Interviewer: The target is a polyketide cyclase from Mesorhizobium: MNRYTVETMSGAEPVSVSYAKTVSAKSAAEWVTGRNVQDWQEETEWVRVTDNTNRVVYKFAFKSPWDGF

The starting antibody Fv, numbered sequentially along each chain, is: VH: QVQLVQSGAEVKKPGASVKVSCKGSGYNFAKHGIHWVRQAPGQRLEWIGEIDMEKDILKYNQKFKGRVTLTVDISASTAYMELSSLRSEDTAVYYCARSNEDGALDIWGQGTLVTVSS VL: DVVMTQSPLSLPVTPGEPASISCRSSQSLTMYNGKIKLNWYLQKPGQSPQLLIYGASNRASGVPDRFSGSGSGTDFTLKISRVEAEDVGVYYCMQNGHLPDTFGQGTKVEIK

This is the structural model for those sequences.
Amino acid sequence: MNRYTVETMSGAEPVSVSYAKTVSAKSAAEWVTGRNVQDWQEETEWVRVTDNTNRVVYKFAFKSPWDGF
Amino acid sequence: QVQLVQSGAEVKKPGASVKVSCKGSGYNFAKHGIHWVRQAPGQRLEWIGEIDMEKDILKYNQKFKGRVTLTVDISASTAYMELSSLRSEDTAVYYCARSNEDGALDIWGQGTLVTVSS
Amino acid sequence: DVVMTQSPLSLPVTPGEPASISCRSSQSLTMYNGKIKLNWYLQKPGQSPQLLIYGASNRASGVPDRFSGSGSGTDFTLKISRVEAEDVGVYYCMQNGHLPDTFGQGTKVEIK
């Protein structure tokens, strides 16, 4: 498991900062937010995840209720 | 009886720090998240953050810009909120609250008045 | 931040009559898994808030059945079928679907 910093974003601005230990960046985003995620495609609401050990940044957007079909 | 009991009122000067405690009893303390919420005079409730001992998650509202530190002592069934670099606008009643499985705040502490004045 | 807007902000009521409080969110509170992340709290004079309704429509333990919640998406309603004197206080809606969690302005219910 790695340590992740998870920021929920509004445009370029973080609105929350969270910390979690999980097996992947995707798991960190989902564990913290309680929402399923997908690759970021320039959405205004999104999640920035930093792997603090490997210094890698991941970007996710949220899935809508209908995408999980 | 399930309850959360907070430390007493604090009077602080600008630039100081305050640490509020929140002791849980009557339930398995480590199985629920503890949230912190404040209410300034005449203002709405404002969410500060959450510490979830079971999930090992810390969540902070960025409004406080890293001035808040949430910790827990599981053996004492006690959560703590420390707020640093106090300003007069931090004068508020600070609440701790336990979350249920849906994240709703089902048990609240009695509140701790923190007054910041020169 | 998700903006929570309550209406009305002040609600004078007569005991025995119904009351209704509206809450609107700036973003949908229906999550990917179908759960609705809207909660209602009552803060009685001089007291801490207490949970009334979670998940838009589920009554918390010990809450009388005269309280009911409804709504989905961005529009929510709390209803009190017959207001009692003990129901006075400030009612808050709260969302916990989008970090950071946010509250409405409050609706002050008082006996006229």
């Amino acid at each position: 498991m790695n340590r992740y910093t998870v920021e929920t974003m509004s445009g370029a601005e973080p609105v929350s900062v969270s910390y979690a230990k999980t097996v992947s960046a995707k798991s960190a985003a989902e564990w913290v937010t309680g929402r399923n995620v997908q690759d970021w495609q320039e959405e205004t609401e999104w999640v920035r995840v930093t792997d603090n050990t490997n210094r890698v940044v991941y970007k996710f957007a949220f899935k809508s209720p209908w995408d999980g079909f | 009886q399930v309850q959360l009991v907070q430390s007493g009122a604090e009077v602080k000067k600008p630039g100081a720090s305050v640490k509020v405690s929140c002791k849980g009893s009557g339930y398995n303390f480590a199985k629920h998240g503890i949230h912190w919420v404040r209410q300034a005079p005449g203002q709405r409730l404002e969410w500060i953050g959450e510490i979830d001992m079971e999930k090992d998650i810390l969540k902070y509202n960025q409004k406080f810009k890293g001035r808040v530190t949430l910790t827990v002592d599981i053996s004492a069934s006690t959560a703590y909120m420390e707020l640093s670099s106090l300003r007069s606008e931090d004068t508020a009643v600070y609440y701790c609250a336990r979350s249920n499985e849906d994240g709703a705040l089902d048990i609240w502490g009695q509140g701790t008045l923190v007054t910041v004045s020169s | 931040d998700v903006v929570m807007t309550q209406s009305p902000l002040s609600l004078p009521v007569t005991p025995g009559e119904p009351a209704s409080i509206s809450c609107r969110s700036s973003q949908s509170l229906t999550m990917y898994n179908g759960k609705i992340k809207l909660n209602w709290y009552l803060q009685k004079p001089g007291q801490s808030p207490q949970l009334l309704i979670y998940g838009a429509s589920n009554r918390a333990s010990g809450v009388p059945d005269r309280f009911s919640g409804s709504g989905s998406g961005t529009d929510f309603t709390l209803k009190i079928s017959r207001v009692e004197a003990e129901d006075v206080g400030v009612y808050y809606c709260m969302q916990n679907g989008h970090l950071p969690d946010t509250f409405g302005q409050g609706t002050k219910v008082e006996i006229k």

Designer: Every structure and binding outcome here comes from prediction, not measurement.

Interviewer: What comes of heavy-chain p.Lys55Phe in CDR-H2 with light-chain p.Met31Trp in CDR-L1?

Designer: The pair is computed to be strongly unfavorable against the starting design. Originally, the lysine lies against target Trp31 and hydrogen-bonds to it through its own backbone, while the methionine rests on target Arg35. The variant has no reliable pose, so its contacts are unknown.

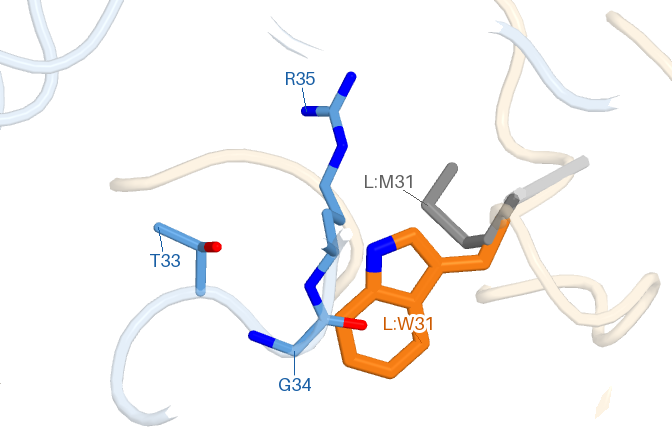
Light-chain p.Met31Trp is overlaid on the earlier pose near target Thr33, Gly34 and Arg35, with the old side chain gray, the new orange and the target blue. Only one of the repeated predictions is pictured each time, with dashes for its possible hydrogen bonds; only those that persist from model to model count as bonds in the text.

Interviewer: And heavy-chain p.Leu58Tyr in CDR-H2 with light-chain p.Met31Phe?

Designer: This trial is computed to be favorable and becomes the current lead. Tyrosine keeps leucine's backbone hydrogen bond and packing with target Tyr19, and phenylalanine takes methionine's place against target Arg35. Flat rings may suit those partners, though neither replacement is isolated. Elsewhere, heavy-chain Lys55 loses its hydrogen bond, and light-chain Tyr32 leaves target Lys63 and Asp67.

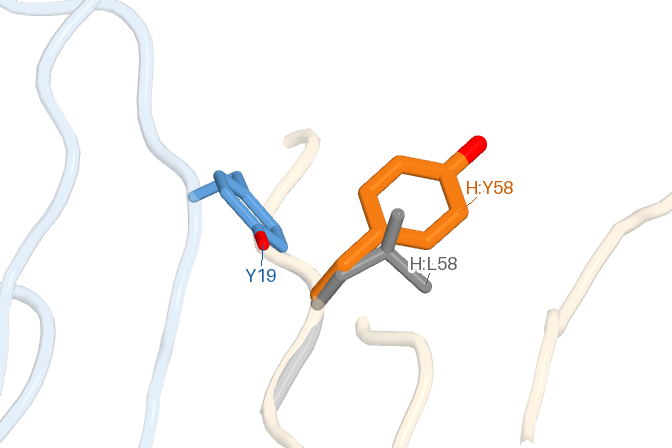
Heavy-chain p.Leu58Tyr is shown beside target Tyr19.

Interviewer: How about heavy-chain p.Ile57Met and p.Lys59Leu, both in CDR-H2?

Designer: They are computed to be strongly unfavorable, with no dependable pose. In the current lead, the isoleucine sits on target Trp31 and Val32, while the lysine lies along target Ser18 and Val32 and hydrogen-bonds to the latter's backbone. Leucine's side chain cannot make that bond, which may contribute.

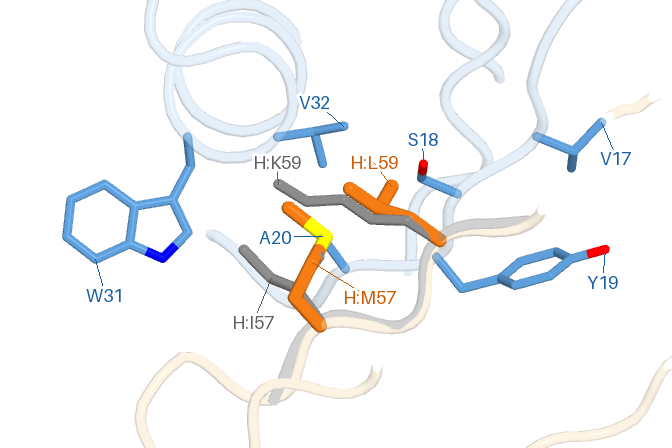
Heavy-chain p.Ile57Met and p.Lys59Leu are overlaid on the earlier pose near target Ser18, Trp31 and Val32.

Interviewer: What about heavy-chain p.Lys55Tyr with p.Ile57Tyr?

Designer: That combination is computed to be very unfavorable. Both original side chains meet Trp31 in the target's helix. Two rings might crowd it, but the variant's placement is too uncertain to tell.

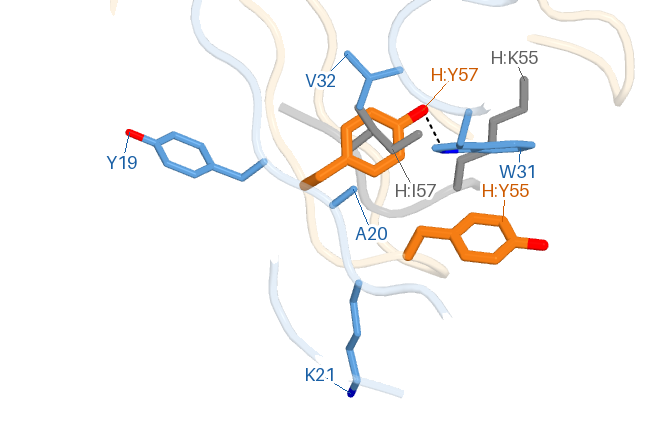
Heavy-chain p.Ile57Tyr and p.Lys55Tyr appear with target Ala20, Trp31 and Val32.

Interviewer: Suppose heavy-chain p.Lys55Gln joins light-chain p.Tyr32Ala in CDR-L1 and p.Leu99Arg in CDR-L3?

Designer: The result is computed to be strongly unfavorable, and no trustworthy pose emerges. The current lead's tyrosine hydrogen-bonds to target Asn36 and also contacts target Pro65 and Phe69. Its leucine nestles against target Thr8 and Val32, where a charged arginine may fit poorly.

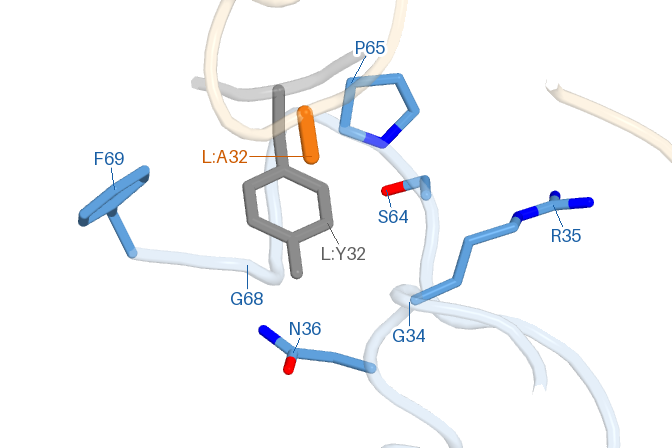
Light-chain p.Tyr32Ala is overlaid on the earlier pose near target Asn36, Pro65 and Phe69.

Interviewer: How does heavy-chain p.Tyr58Phe fare with light-chain p.Pro100Leu in CDR-L3?

Designer: It is computed to be highly unfavorable. The ring that meets target Tyr19 loses only its hydroxyl, while the compact proline on target Val15 gives way to a larger residue. Bulk there could be the problem, but no reliable pose confirms it.

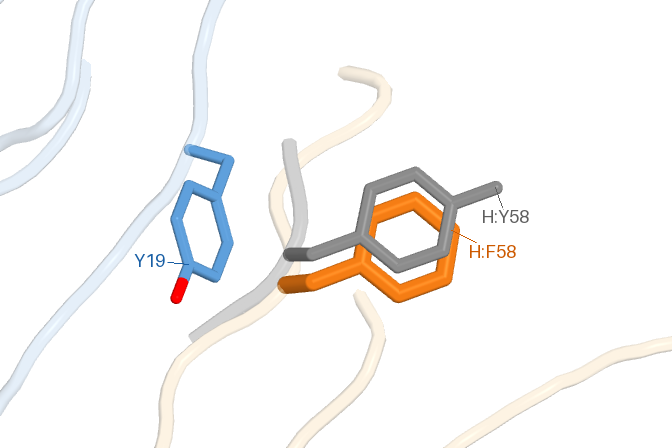
Heavy-chain p.Tyr58Phe is drawn with target Tyr19.

Interviewer: And heavy-chain p.Lys55Leu and p.Tyr58Ile with light-chain p.Phe31Trp?

Designer: Together they are computed to be unfavorable. Leucine loses lysine's contact with target Trp31, and isoleucine keeps the backbone bond to target Tyr19 without the packing. Tryptophan stays on target Arg35 and adds a hydrogen bond to the backbone of target Gly34, apparently without offsetting those losses.

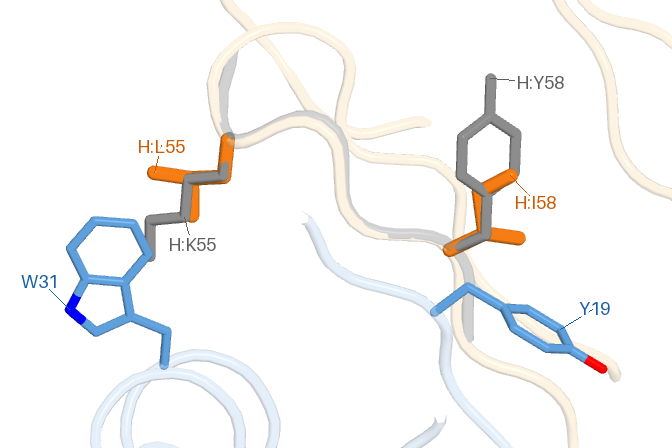
Heavy-chain p.Tyr58Ile and p.Lys55Leu appear with target Tyr19 and Trp31.

Interviewer: What follows from heavy-chain p.Tyr58Glu with light-chain p.Gly97Ala in CDR-L3?

Designer: This pairing is computed to be unfavorable. Glutamate retains only the backbone bond to target Tyr19, and alanine, like glycine, just grazes target Arg35. Losing the ring may matter, even though heavy-chain Lys55 regains its hydrogen bond and light-chain Phe31 and Tyr32 now reach target Gly34.

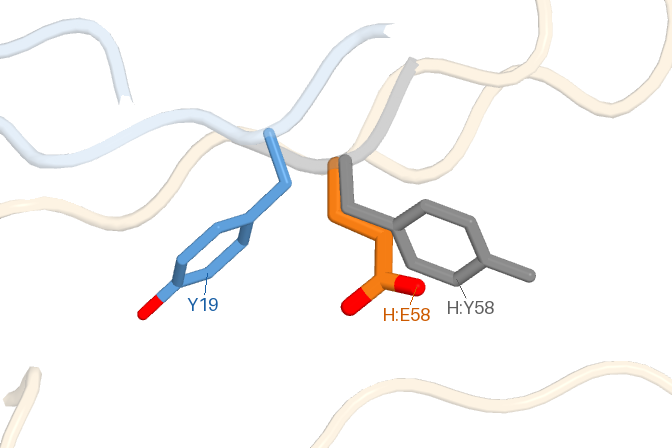
Heavy-chain p.Tyr58Glu is shown with target Tyr19.

Interviewer: What about heavy-chain p.Tyr58Ser with light-chain p.Phe31Asn?

Designer: These are computed to be unfavorable too. Serine preserves the backbone bond but not the packing with target Tyr19. Asparagine trades contact with target Arg35 for a hydrogen bond to the backbone of target Gly34. Meanwhile, light-chain Leu99 gains target Thr33, and light-chain Tyr32 leaves target Pro65. Small polar groups seem poor substitutes for this pair of rings.

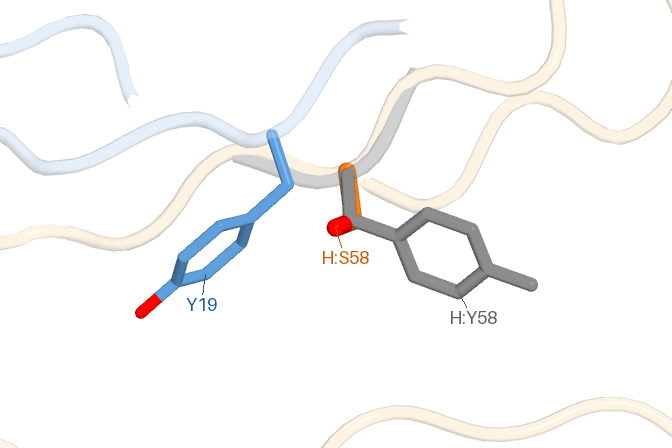
Heavy-chain p.Tyr58Ser appears beside target Tyr19.

Interviewer: And heavy-chain p.Tyr58Glu with light-chain p.Phe31Tyr and p.Tyr32Ser?

Designer: The trial is computed to be unfavorable. Glutamate again holds target Tyr19 by the backbone alone, and serine makes none of the old tyrosine's contacts. The new tyrosine covers target Gly34 as well as Arg35, and light-chain Leu99 picks up target Thr33, but these gains appear insufficient.

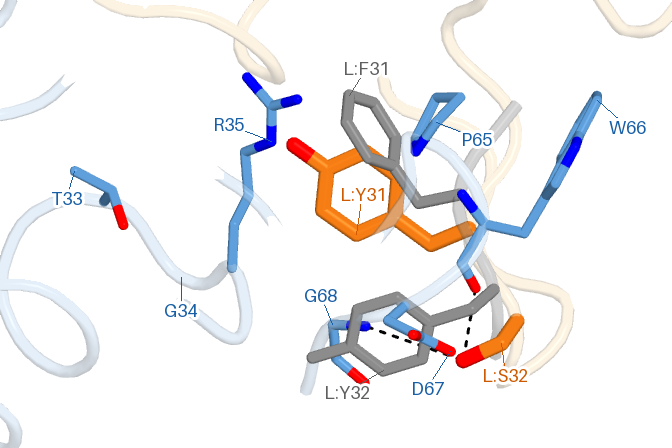
Light-chain p.Tyr32Ser and p.Phe31Tyr are drawn near target Gly34, Arg35 and Pro65.

Interviewer: How do light-chain p.Tyr32Val and p.Pro100Ile compare with the current lead?

Designer: They are computed to be strongly unfavorable. Branched aliphatic residues replace the tyrosine bonded to target Asn36 and the proline on target Val15. Isoleucine may be too large there, although the pose is unresolved.

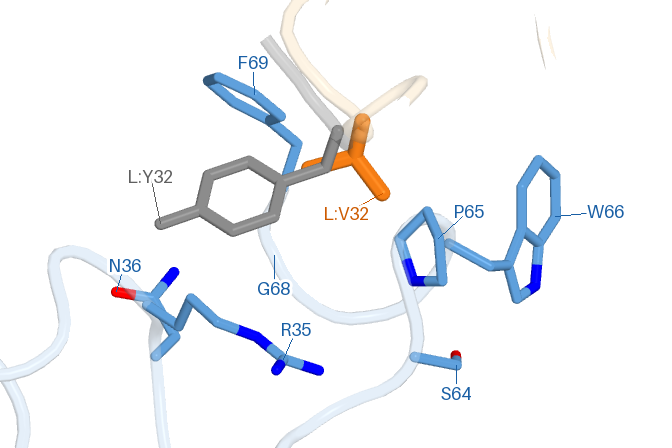
Light-chain p.Tyr32Val is overlaid on the earlier pose near target Asn36, Pro65 and Phe69.

Interviewer: And light-chain p.Tyr32Met with p.Leu99Asn?

Designer: That pair is computed to be very unfavorable, again without a credible pose. Methionine lacks tyrosine's hydroxyl and ring, and polar asparagine plausibly suits target Val32 less than leucine does.

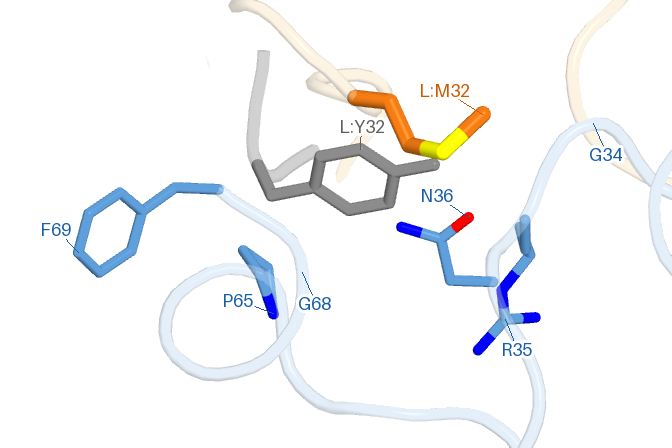
Light-chain p.Tyr32Met appears with target Asn36, Pro65 and Phe69.

Interviewer: What about light-chain p.Tyr32Gly with p.Pro100Ala?

Designer: This is computed to be favorable, and both replacements enter the current lead. Glycine gives up tyrosine's contacts and merely brushes target Pro65. Alanine exchanges proline's packing for glancing contact with target Thr8, Val15 and Ser16. Even heavy-chain Tyr58 stops packing against target Tyr19, so the contacts do not explain the gain.

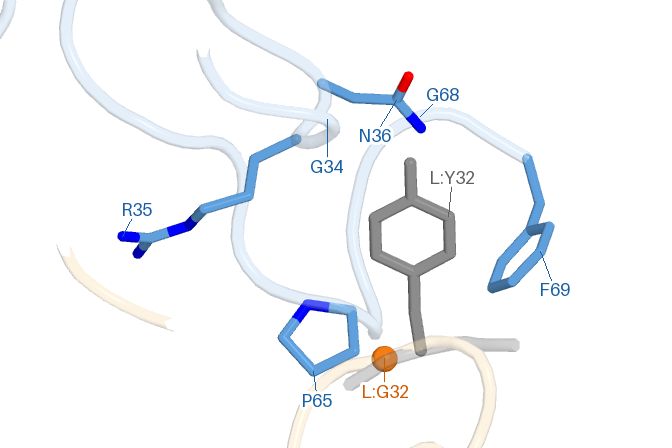
Light-chain p.Tyr32Gly is shown with target Asn36, Pro65 and Phe69.

Interviewer: What happens with heavy-chain p.Ile57Trp and light-chain p.Phe31Ala?

Designer: They are computed to be strongly unfavorable. The pose shifts, and neither new residue holds a contact, where their predecessors meet target Trp31, Val32 and Arg35. A salt bridge from heavy-chain Asp56 to target Lys21 also disappears. Tryptophan may be too large, alanine too small, or both.

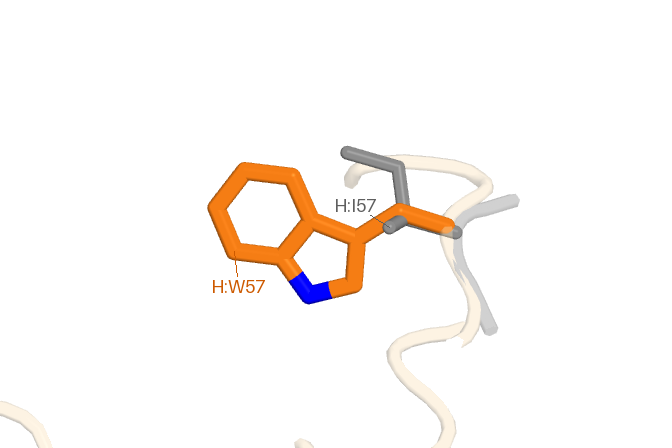
Heavy-chain p.Ile57Trp is shown with the old binder overlaid on the new pose and no target residue near enough to draw.

Interviewer: And heavy-chain p.Gly33Ser in CDR-H1 with light-chain p.Gly34Asp and p.Lys35Asn in CDR-L1?

Designer: The set is computed to be favorable and joins the current lead. None of these positions steadily touches the target before or after, and the heavy-chain Asp56 salt bridge is lost here too. Contacts offer no explanation, though altered loop flexibility or charge might.

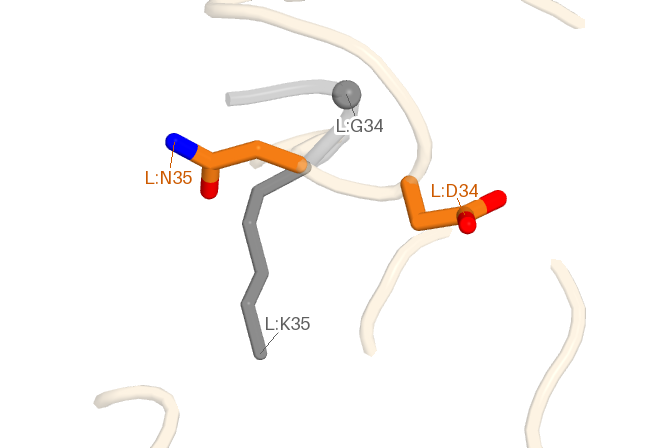
Light-chain p.Lys35Asn and p.Gly34Asp are shown with no target residue near enough to draw.

Interviewer: How about heavy-chain p.Lys55Tyr with light-chain p.Phe31Trp?

Designer: This trial is computed to be highly unfavorable. Tyrosine keeps lysine's contact with target Trp31, and tryptophan spans target Gly34 as well as Arg35. However, heavy-chain Ile57 comes off target Val32, suggesting that added bulk disturbs existing packing.

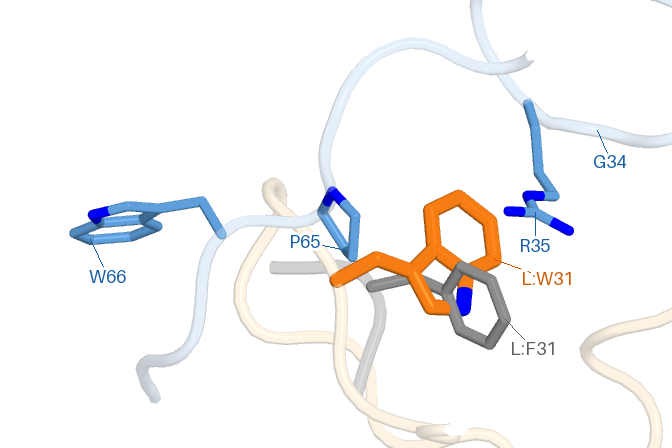
Light-chain p.Phe31Trp appears with target Gly34, Arg35, Pro65 and Trp66.

Interviewer: And heavy-chain p.Tyr58Thr with light-chain p.Phe31Gln and p.Gly32Met?

Designer: They are computed to be strongly unfavorable. Threonine maintains the backbone bond to target Tyr19, and methionine settles against target Pro65, which glycine only skims. Glutamine loses phenylalanine's contact with target Arg35, a plausible but unisolated cause.

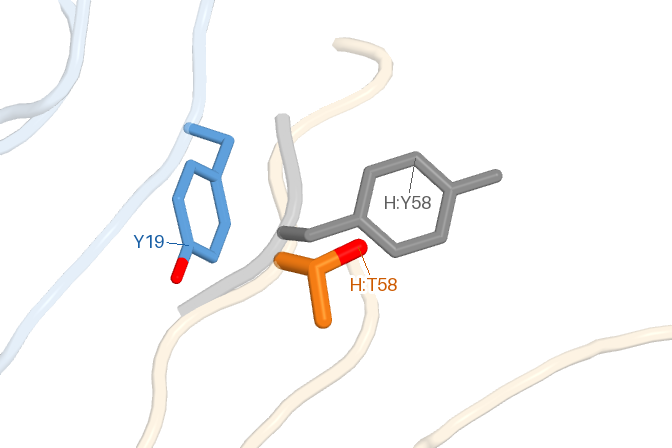
Heavy-chain p.Tyr58Thr is drawn beside target Tyr19.

Interviewer: Which design is best overall?

Designer: The one carrying heavy-chain p.Gly33Ser and p.Leu58Tyr with light-chain p.Met31Phe, p.Tyr32Gly, p.Gly34Asp, p.Lys35Asn and p.Pro100Ala. It is computed to be far more favorable than the start, with a confidently predicted interface.

Its sequence is: VH: QVQLVQSGAEVKKPGASVKVSCKGSGYNFAKHSIHWVRQAPGQRLEWIGEIDMEKDIYKYNQKFKGRVTLTVDISASTAYMELSSLRSEDTAVYYCARSNEDGALDIWGQGTLVTVSS VL: DVVMTQSPLSLPVTPGEPASISCRSSQSLTFGNDNIKLNWYLQKPGQSPQLLIYGASNRASGVPDRFSGSGSGTDFTLKISRVEAEDVGVYYCMQNGHLADTFGQGTKVEIK

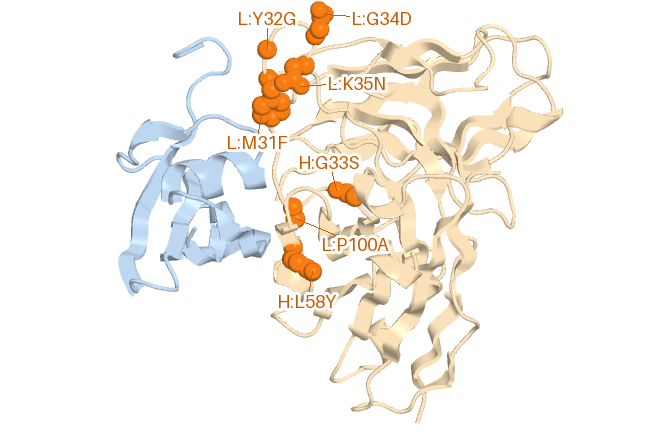
The whole final complex shows the target in pale blue, the binder in pale orange and side chains differing from the start as orange spheres.

Interviewer: So what does this target want from a binder?

Designer: The predictions favor backbone pairing along its strand, with heavy-chain Tyr58, Tyr60 and Gln62 bonding to target Tyr19, Val17 and Val15, respectively. At the target's helical Trp31 and Val32, they favor keeping hydrophobic heavy-chain Ile57 and light-chain Leu99, plus the long side chains of heavy-chain Lys55 and Lys59. Light-chain Phe31 covers target Arg35, while polar light-chain His98 hydrogen-bonds to target Arg35 and Glu45.

They also favor tyrosine at heavy-chain 58, and small glycine and alanine together at light-chain 32 and 100. They argue against rings at heavy-chain 55 and 57 and, in the light chain, against tryptophan, alanine or polar residues at 31, polar or charged residues at 99, and bulky ones at 100. Every trial combines replacements, so each single-position preference remains an inference.